The target is the disintegrin domain of human ADAMTS10 (a disintegrin and metalloproteinase with thrombospondin motifs 10).

Target sequence: QDFVYPTVAPGQAYDADEQCRFQHGVKSRQCKYGEVCSELWCLSKSNRCITNSIPAAEGTLCQTHTIDKGWCYKRVCVPFGSRPEGV

Starting minibinder: DVQEFYNLFAFIANQIESFRDMMKRKGIPEKEIKRIIDRFKRRPYKIFNKFNKLLKDGKLSKDKLENSLRQQKKLLKNLFIEMSEYAALQ

This is the structural model for those sequences.
Amino acid sequence: QDFVYPTVAPGQAYDADEQCRFQHGVKSRQCKYGEVCSELWCLSKSNRCITNSIPAAEGTLCQTHTIDKGWCYKRVCVPFGSRPEGV
Amino acid sequence: DVQEFYNLFAFIANQIESFRDMMKRKGIPEKEIKRIIDRFKRRPYKIFNKFNKLLKDGKLSKDKLENSLRQQKKLLKNLFIEMSEYAALQ
């Protein structure tokens, strides 16, 4: 029992801005285009919003028109307290 | 710290699996998906396994922890570059 396991989901350890900064450097941030859980859009080094079509990490905070506060689960924004499987 | 290393690895693993799922959705053959994913996993998982051995053996120094974090962050950046290049070719 000498390991330390991750204590939070990856998108809770690194928010969308930090995920973008891993990809594009310290000046990057999330661009608020579309649903973050389906595709993460980031400010490139040339100051344009781009995506590589990969969603934000599991557990990333998200919002839709019907969900005020949620987290990404399998590319879908689910409300806090909901079942992970969407049921 | 050690928790940061495990959080970073969980993020890397999640990004690799997300890329696998994206390739599946685009209809890329499973044999090609497996080849690419196995290549992406090789170095980050090797660093993870070495880190776990050092921790388990009580040989993880502050310098080794910081070096392992630095190596994983560099690999993550390179992984995103490779993912973007692959996506542009498809």

All structures and effects on binding described here are computed, not measured.

The first step applies K53R to the starting design, replacing a lysine on binder helix 2 that has no lasting contact with the target. Predicted binding is essentially unchanged, and the starting sequence remains the working design. The arginine finds no partner either, so the swap probably just exchanges one positive side chain for another outside the interface.

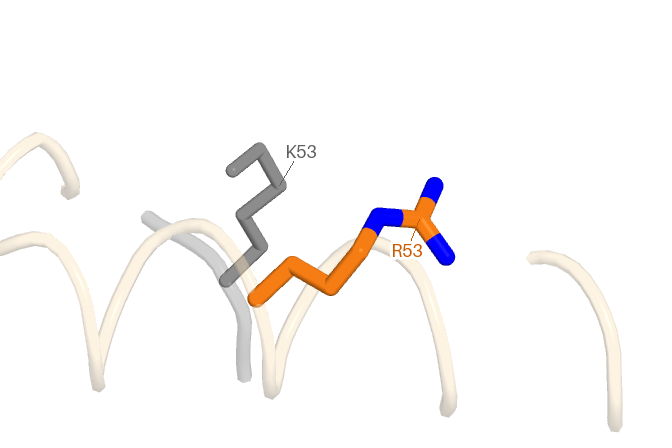
K53R, with no target residue near enough to draw; close-ups show the old side chain in gray, the new one in orange and target residues in blue. Here and below, any dashes link polar atoms that lie close in one sampled model; the description keeps to bonds found in a majority of the models.

R25Q replaces an arginine on binder helix 1 that lies against target R75, bringing two positive charges close together. The variant is a poorer predicted binder and is dropped. Glutamine makes no regular contact, and binder Y6, N14 and S18 lose touch with target P6, A57 and P55, respectively. The reach of the arginine may be worth more than the repulsion costs.

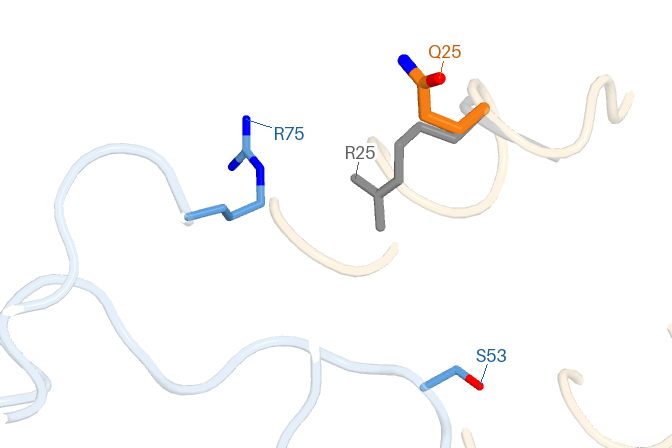
R25Q beside target S53 and R75.

In N7L, leucine takes the place of a helix 1 asparagine that touches target A13 and Y14. Predicted binding is much weaker, so the asparagine stays. Leucine keeps target A13 and reaches P6 but loses Y14, while binder F80 parts from target F22. A branched aliphatic group may suit the surface around target Y14 less well than a flat, polar one.

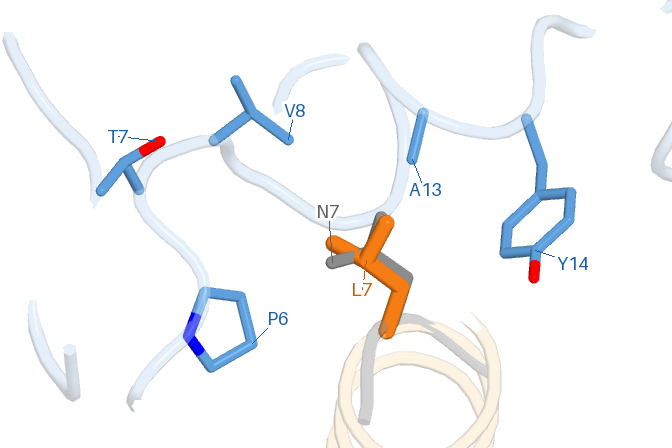
N7L among target P6, T7, V8, A13 and Y14.

The next step is Y6V+K56E+M83W. Binder Y6 rests on target F3, V4 and P6, binder K56 has no regular partner, and M83, on binder helix 3, only grazes target I54. The combination is level with the working design by the score and is not kept. Valine retains only faint contact with target V4, Y5 and P6, the glutamate stays free, and tryptophan settles against target I54. A loss at position 6 may offset a gain at 83, but the effects cannot be separated.

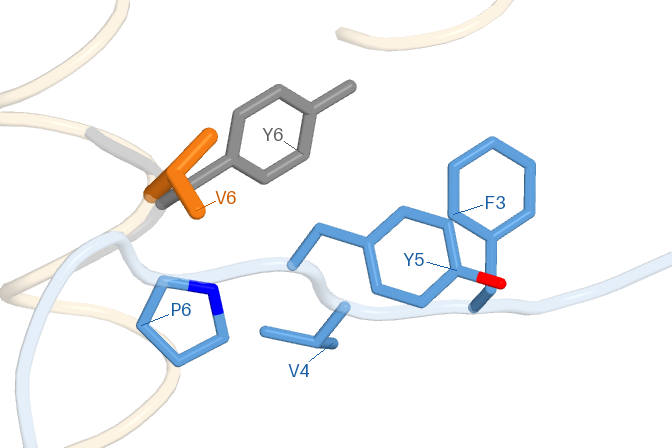
Y6V with target F3, V4, Y5 and P6.

R70K shortens a basic side chain on binder helix 3 that does not engage the target. The result is neither a better nor a poorer predicted binder, and the working design stands. Lysine likewise stays clear of the target, which, with the conserved charge, probably accounts for the lack of effect.

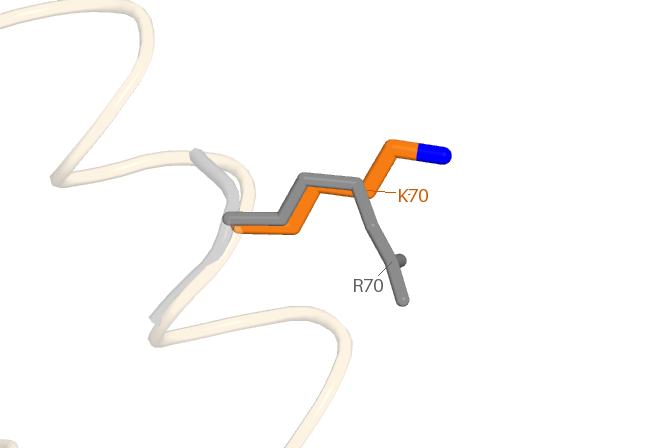
R70K, with no target residue within drawing range.

N14V alters a helix 1 asparagine that contacts target P10, A57 and E58 and hydrogen-bonds to the E58 backbone. This variant is far inferior by the score and is discarded. It cannot be placed reliably on the target, so its contacts are unknown. The valine side chain cannot form hydrogen bonds, and its branching near the backbone is unfavorable in a helix; either could contribute.

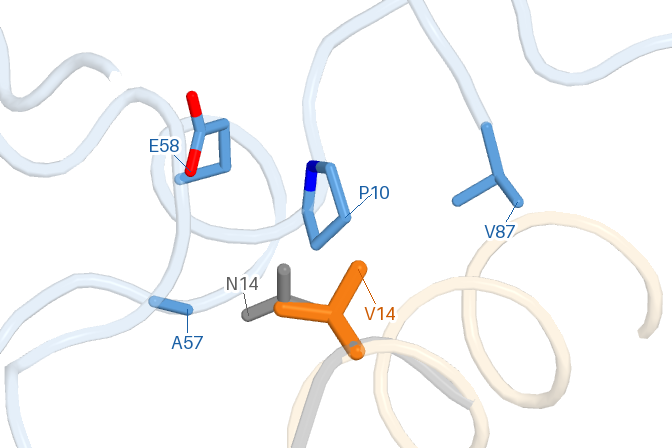
N14V with target P10, A57, E58 and V87.

Q3W+Q15L+L76W changes three binder residues together. Q3 hydrogen-bonds to the backbone of target Y5, Q15 lightly brushes target I54, P55 and A57, and L76, on helix 3, leans on target F22. Predicted binding is far weaker, and none of the swaps is retained. The modelled complex is too uncertain for contacts to be read. A lost hydrogen bond or crowding by the tryptophans is plausible, but no single swap can be blamed.

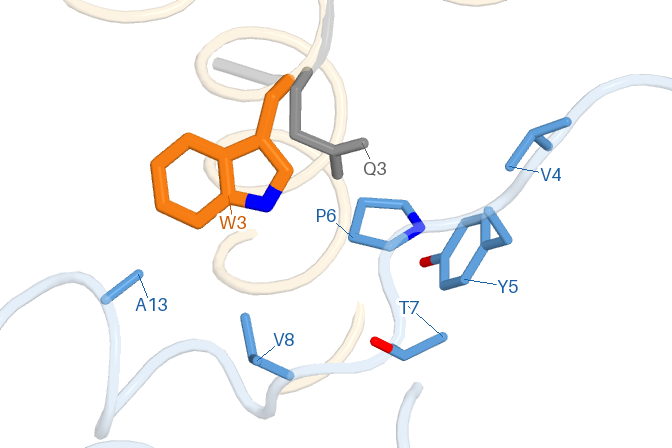
Q3W near target V4, Y5, P6, T7, V8 and A13.

K77R exchanges a lysine on binder helix 3 that has no persistent target partner. The two designs are comparable by the score, and the lysine remains. Arginine just reaches target R21, F22 and G25, probably too loosely to add much to the interface.

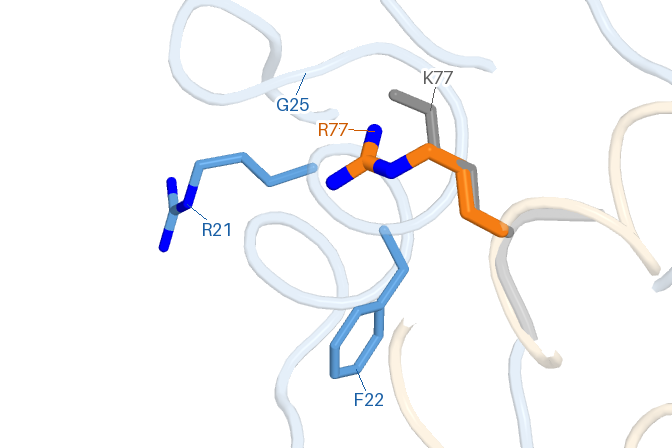
K77R beside target R21, F22 and G25.

Y6W enlarges the helix 1 aromatic residue that lies on target F3, V4 and P6. Predicted binding hardly moves, so the working design keeps its tyrosine. Tryptophan preserves those contacts, adds target Y5 and hydrogen-bonds to the backbone of target V4. However, binder S18 and L76 lose target P55 and F22, respectively, which may cancel the local gain.

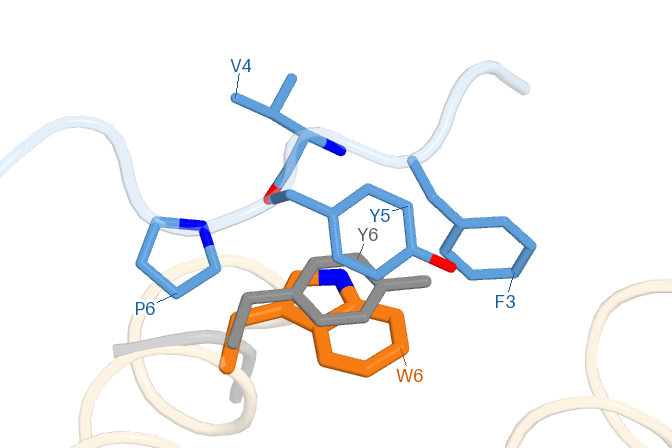
Y6W with target F3, V4, Y5 and P6.

The step N7H+N14D+K62E involves binder N7, which touches target A13 and Y14, and binder N14, which touches target P10, A57 and E58 and bonds to the E58 backbone. K62, on binder helix 3, has no stable contact. The variant is a better predicted binder and becomes the working design.

Histidine keeps both target A13 and Y14, consistent with a preference for a flat, polar group at position 7. Aspartate keeps target P10, A57 and the backbone hydrogen bond, despite the nearby negative charge of E58, and binder E62 stays free. Farther along helix 1, R25 leaves target R75 and bonds to the backbone of target S53, while M22 takes over from F19 against target I54. The gain may reflect better seating of this helix, though no swap can be credited individually.

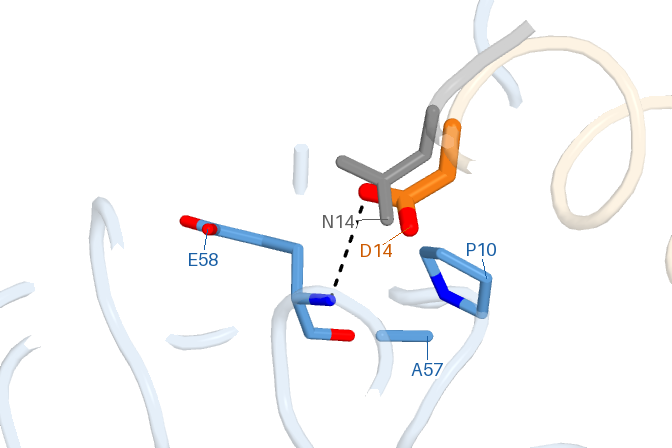
N14D with target P10, A57 and E58.

M22Y puts an aromatic ring in place of the helix 1 methionine now resting on target I54. Predicted binding is weaker, and the swap is rejected. Tyrosine touches both target S53 and I54, but binder R25 loses its bond to the S53 backbone, and binder L8 no longer nestles against target Y14 and F22. The rigid ring may shift the helix where flexible methionine can adapt.

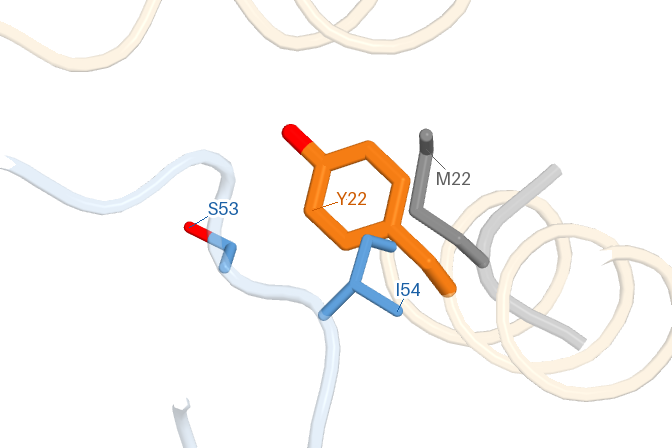
M22Y beside target S53 and I54.

K41R modifies a lysine on binder helix 2 that makes no sustained contact with the target. The variant is superior by the score and is carried forward. Arginine has no regular partner either. Elsewhere, binder E4 and Q15 gain hydrogen bonds with target Y14 and P55, respectively, and binder F19 replaces M22 against target I54, while binder R25 loses its bond to target S53. These mixed, indirect changes do not explain the gain.

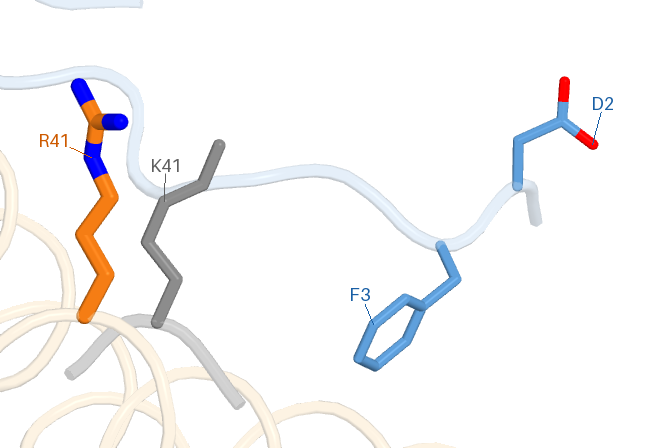
K41R with target D2 and F3.

F48Y adds a hydroxyl to a helix 2 phenylalanine that sits against target Y5 in the working design. This gives a poorer predicted binder, so phenylalanine is retained. The tyrosine instead contacts target F3 and hydrogen-bonds to its backbone, while the backbones of binder E4 and L8 both lose their bonds to target Y14. The new hydrogen bond may come at the expense of a more useful arrangement around Y14.

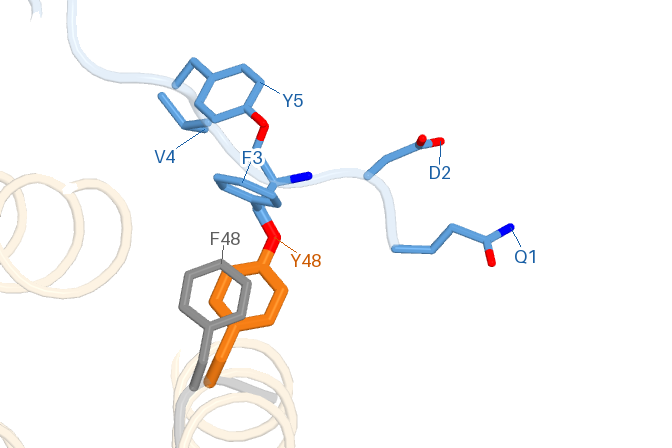
F48Y among target Q1, D2, F3, V4 and Y5.

Y6L+F11I+F19I makes three aromatic residues of binder helix 1 aliphatic. Y6 touches target F3 and P6, F19 touches target I54, and F11 sits among target P10, Y14, Q19, F22 and A57. Predicted binding is much weaker, and the working design is unchanged. No dependable binding arrangement emerges. Losing the well-enclosed F11 ring is a likely cause, since isoleucine would fill that space poorly, but this step does not isolate it.

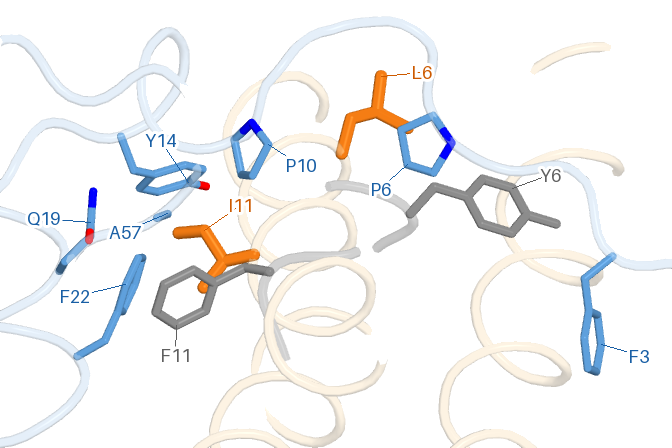
F11I and Y6L with target F3, P6, P10, Y14, Q19, F22 and A57.

M83I replaces the helix 3 methionine that only skims target I54. The variant is slightly superior by the score and becomes the working design. Isoleucine lies against target N52 and I54, and binder S18 and M22 also close on I54 as binder F19 leaves it. A compact hydrophobic group appears to fit this target loop. Tryptophan also reached I54 earlier, but its accompanying swaps prevent a direct comparison.

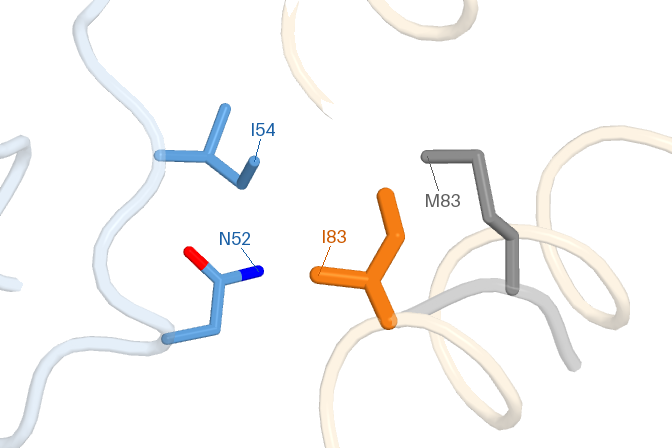
M83I beside target N52 and I54, with the old binder superimposed on the new pose.

A10K introduces a long, charged side chain at a helix 1 alanine that is in marginal contact with target P6 and P10. Predicted binding is about the same, and alanine stays. Lysine touches target Y5, P10 and V87 and hydrogen-bonds to the backbones of target P6, V8 and V87. The cost of immobilizing the lysine and stripping water from its charge may consume what these bonds provide.

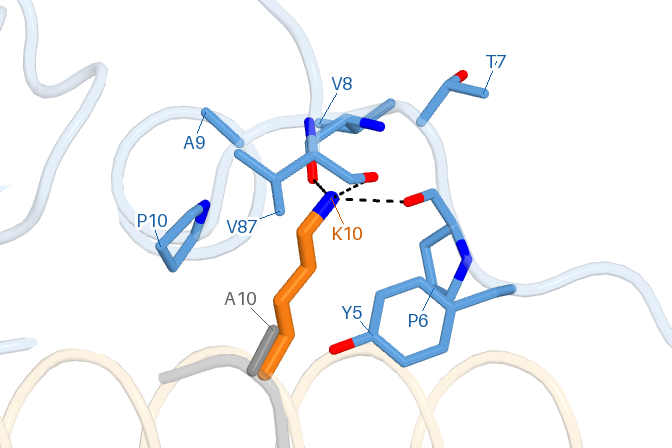
A10K among target Y5, P6, T7, V8, A9, P10 and V87.

Q3M changes a glutamine near the start of binder helix 1 that by now only brushes target V4. The variant is an equivalent predicted binder and is not adopted. Methionine makes firmer contact with V4, but a small nonpolar gain at the edge of the interface probably counts for little.

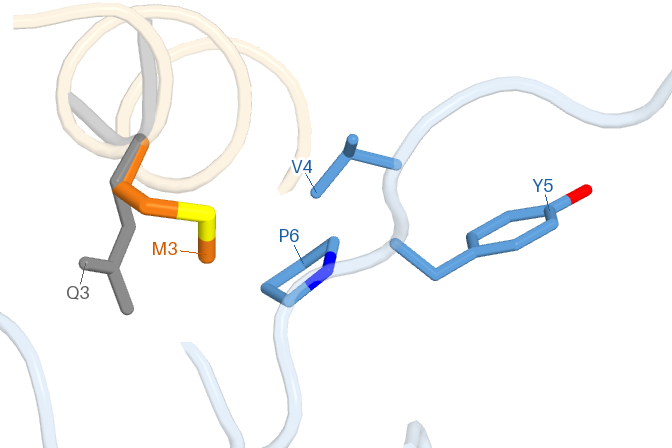
Q3M with target V4, Y5 and P6.

The best design overall carries N7H+N14D+K41R+K62E+M83I. It is a far better predicted binder than the starting design, and its interface is modelled with confidence.

Final sequence: DVQEFYHLFAFIADQIESFRDMMKRKGIPEKEIKRIIDRFRRRPYKIFNKFNKLLKDGKLSEDKLENSLRQQKKLLKNLFIEISEYAALQ

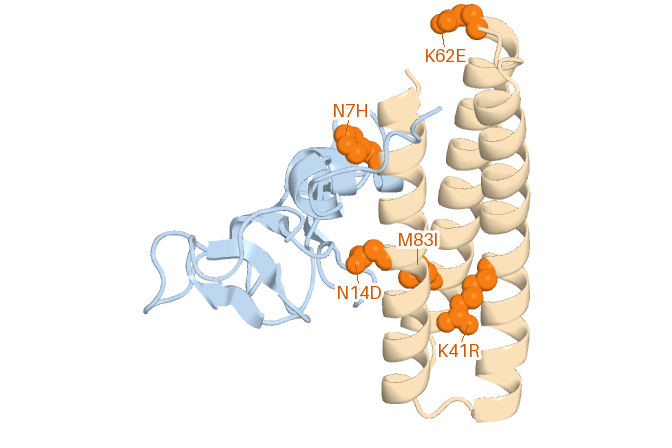
The whole final complex, with the target in pale blue, the binder in pale orange and side chains that differ from the start as orange spheres.

Against this target, the predictions favor an interface led by binder helix 1. At its center, the aromatic ring of F11 sits among target P10, Y14, Q19, F22 and A57, while binder L8 touches target Y14 and F22 and bonds to Y14 through its backbone. Position 7 does best with a flat, polar side chain, histidine or asparagine, that holds target A13 and Y14. Position 14 does best with a short polar one, aspartate or asparagine, that bonds to the backbone of target E58. Farther along, the predictions prefer flexible M22 against target I54 and long R25 reaching the backbone of target S53.

Binder helix 3 supplies hydrophobic support, with L76 and F80 on target F22 and I83 giving a slight benefit at target N52 and I54. On helix 2, phenylalanine is favored at 48 and arginine at 41, the latter without a clear structural reason.

The predictions argue against leucine at binder position 7, valine at 14, glutamine at 25 and tyrosine at 22 or 48, as well as the combinations Q3W+Q15L+L76W and Y6L+F11I+F19I. Extra contacts from positions 3, 6 or 10 do not by themselves strengthen predicted binding, so preserving the fit around target Y14, F22, I54 and E58 appears to matter more than enlarging the interface.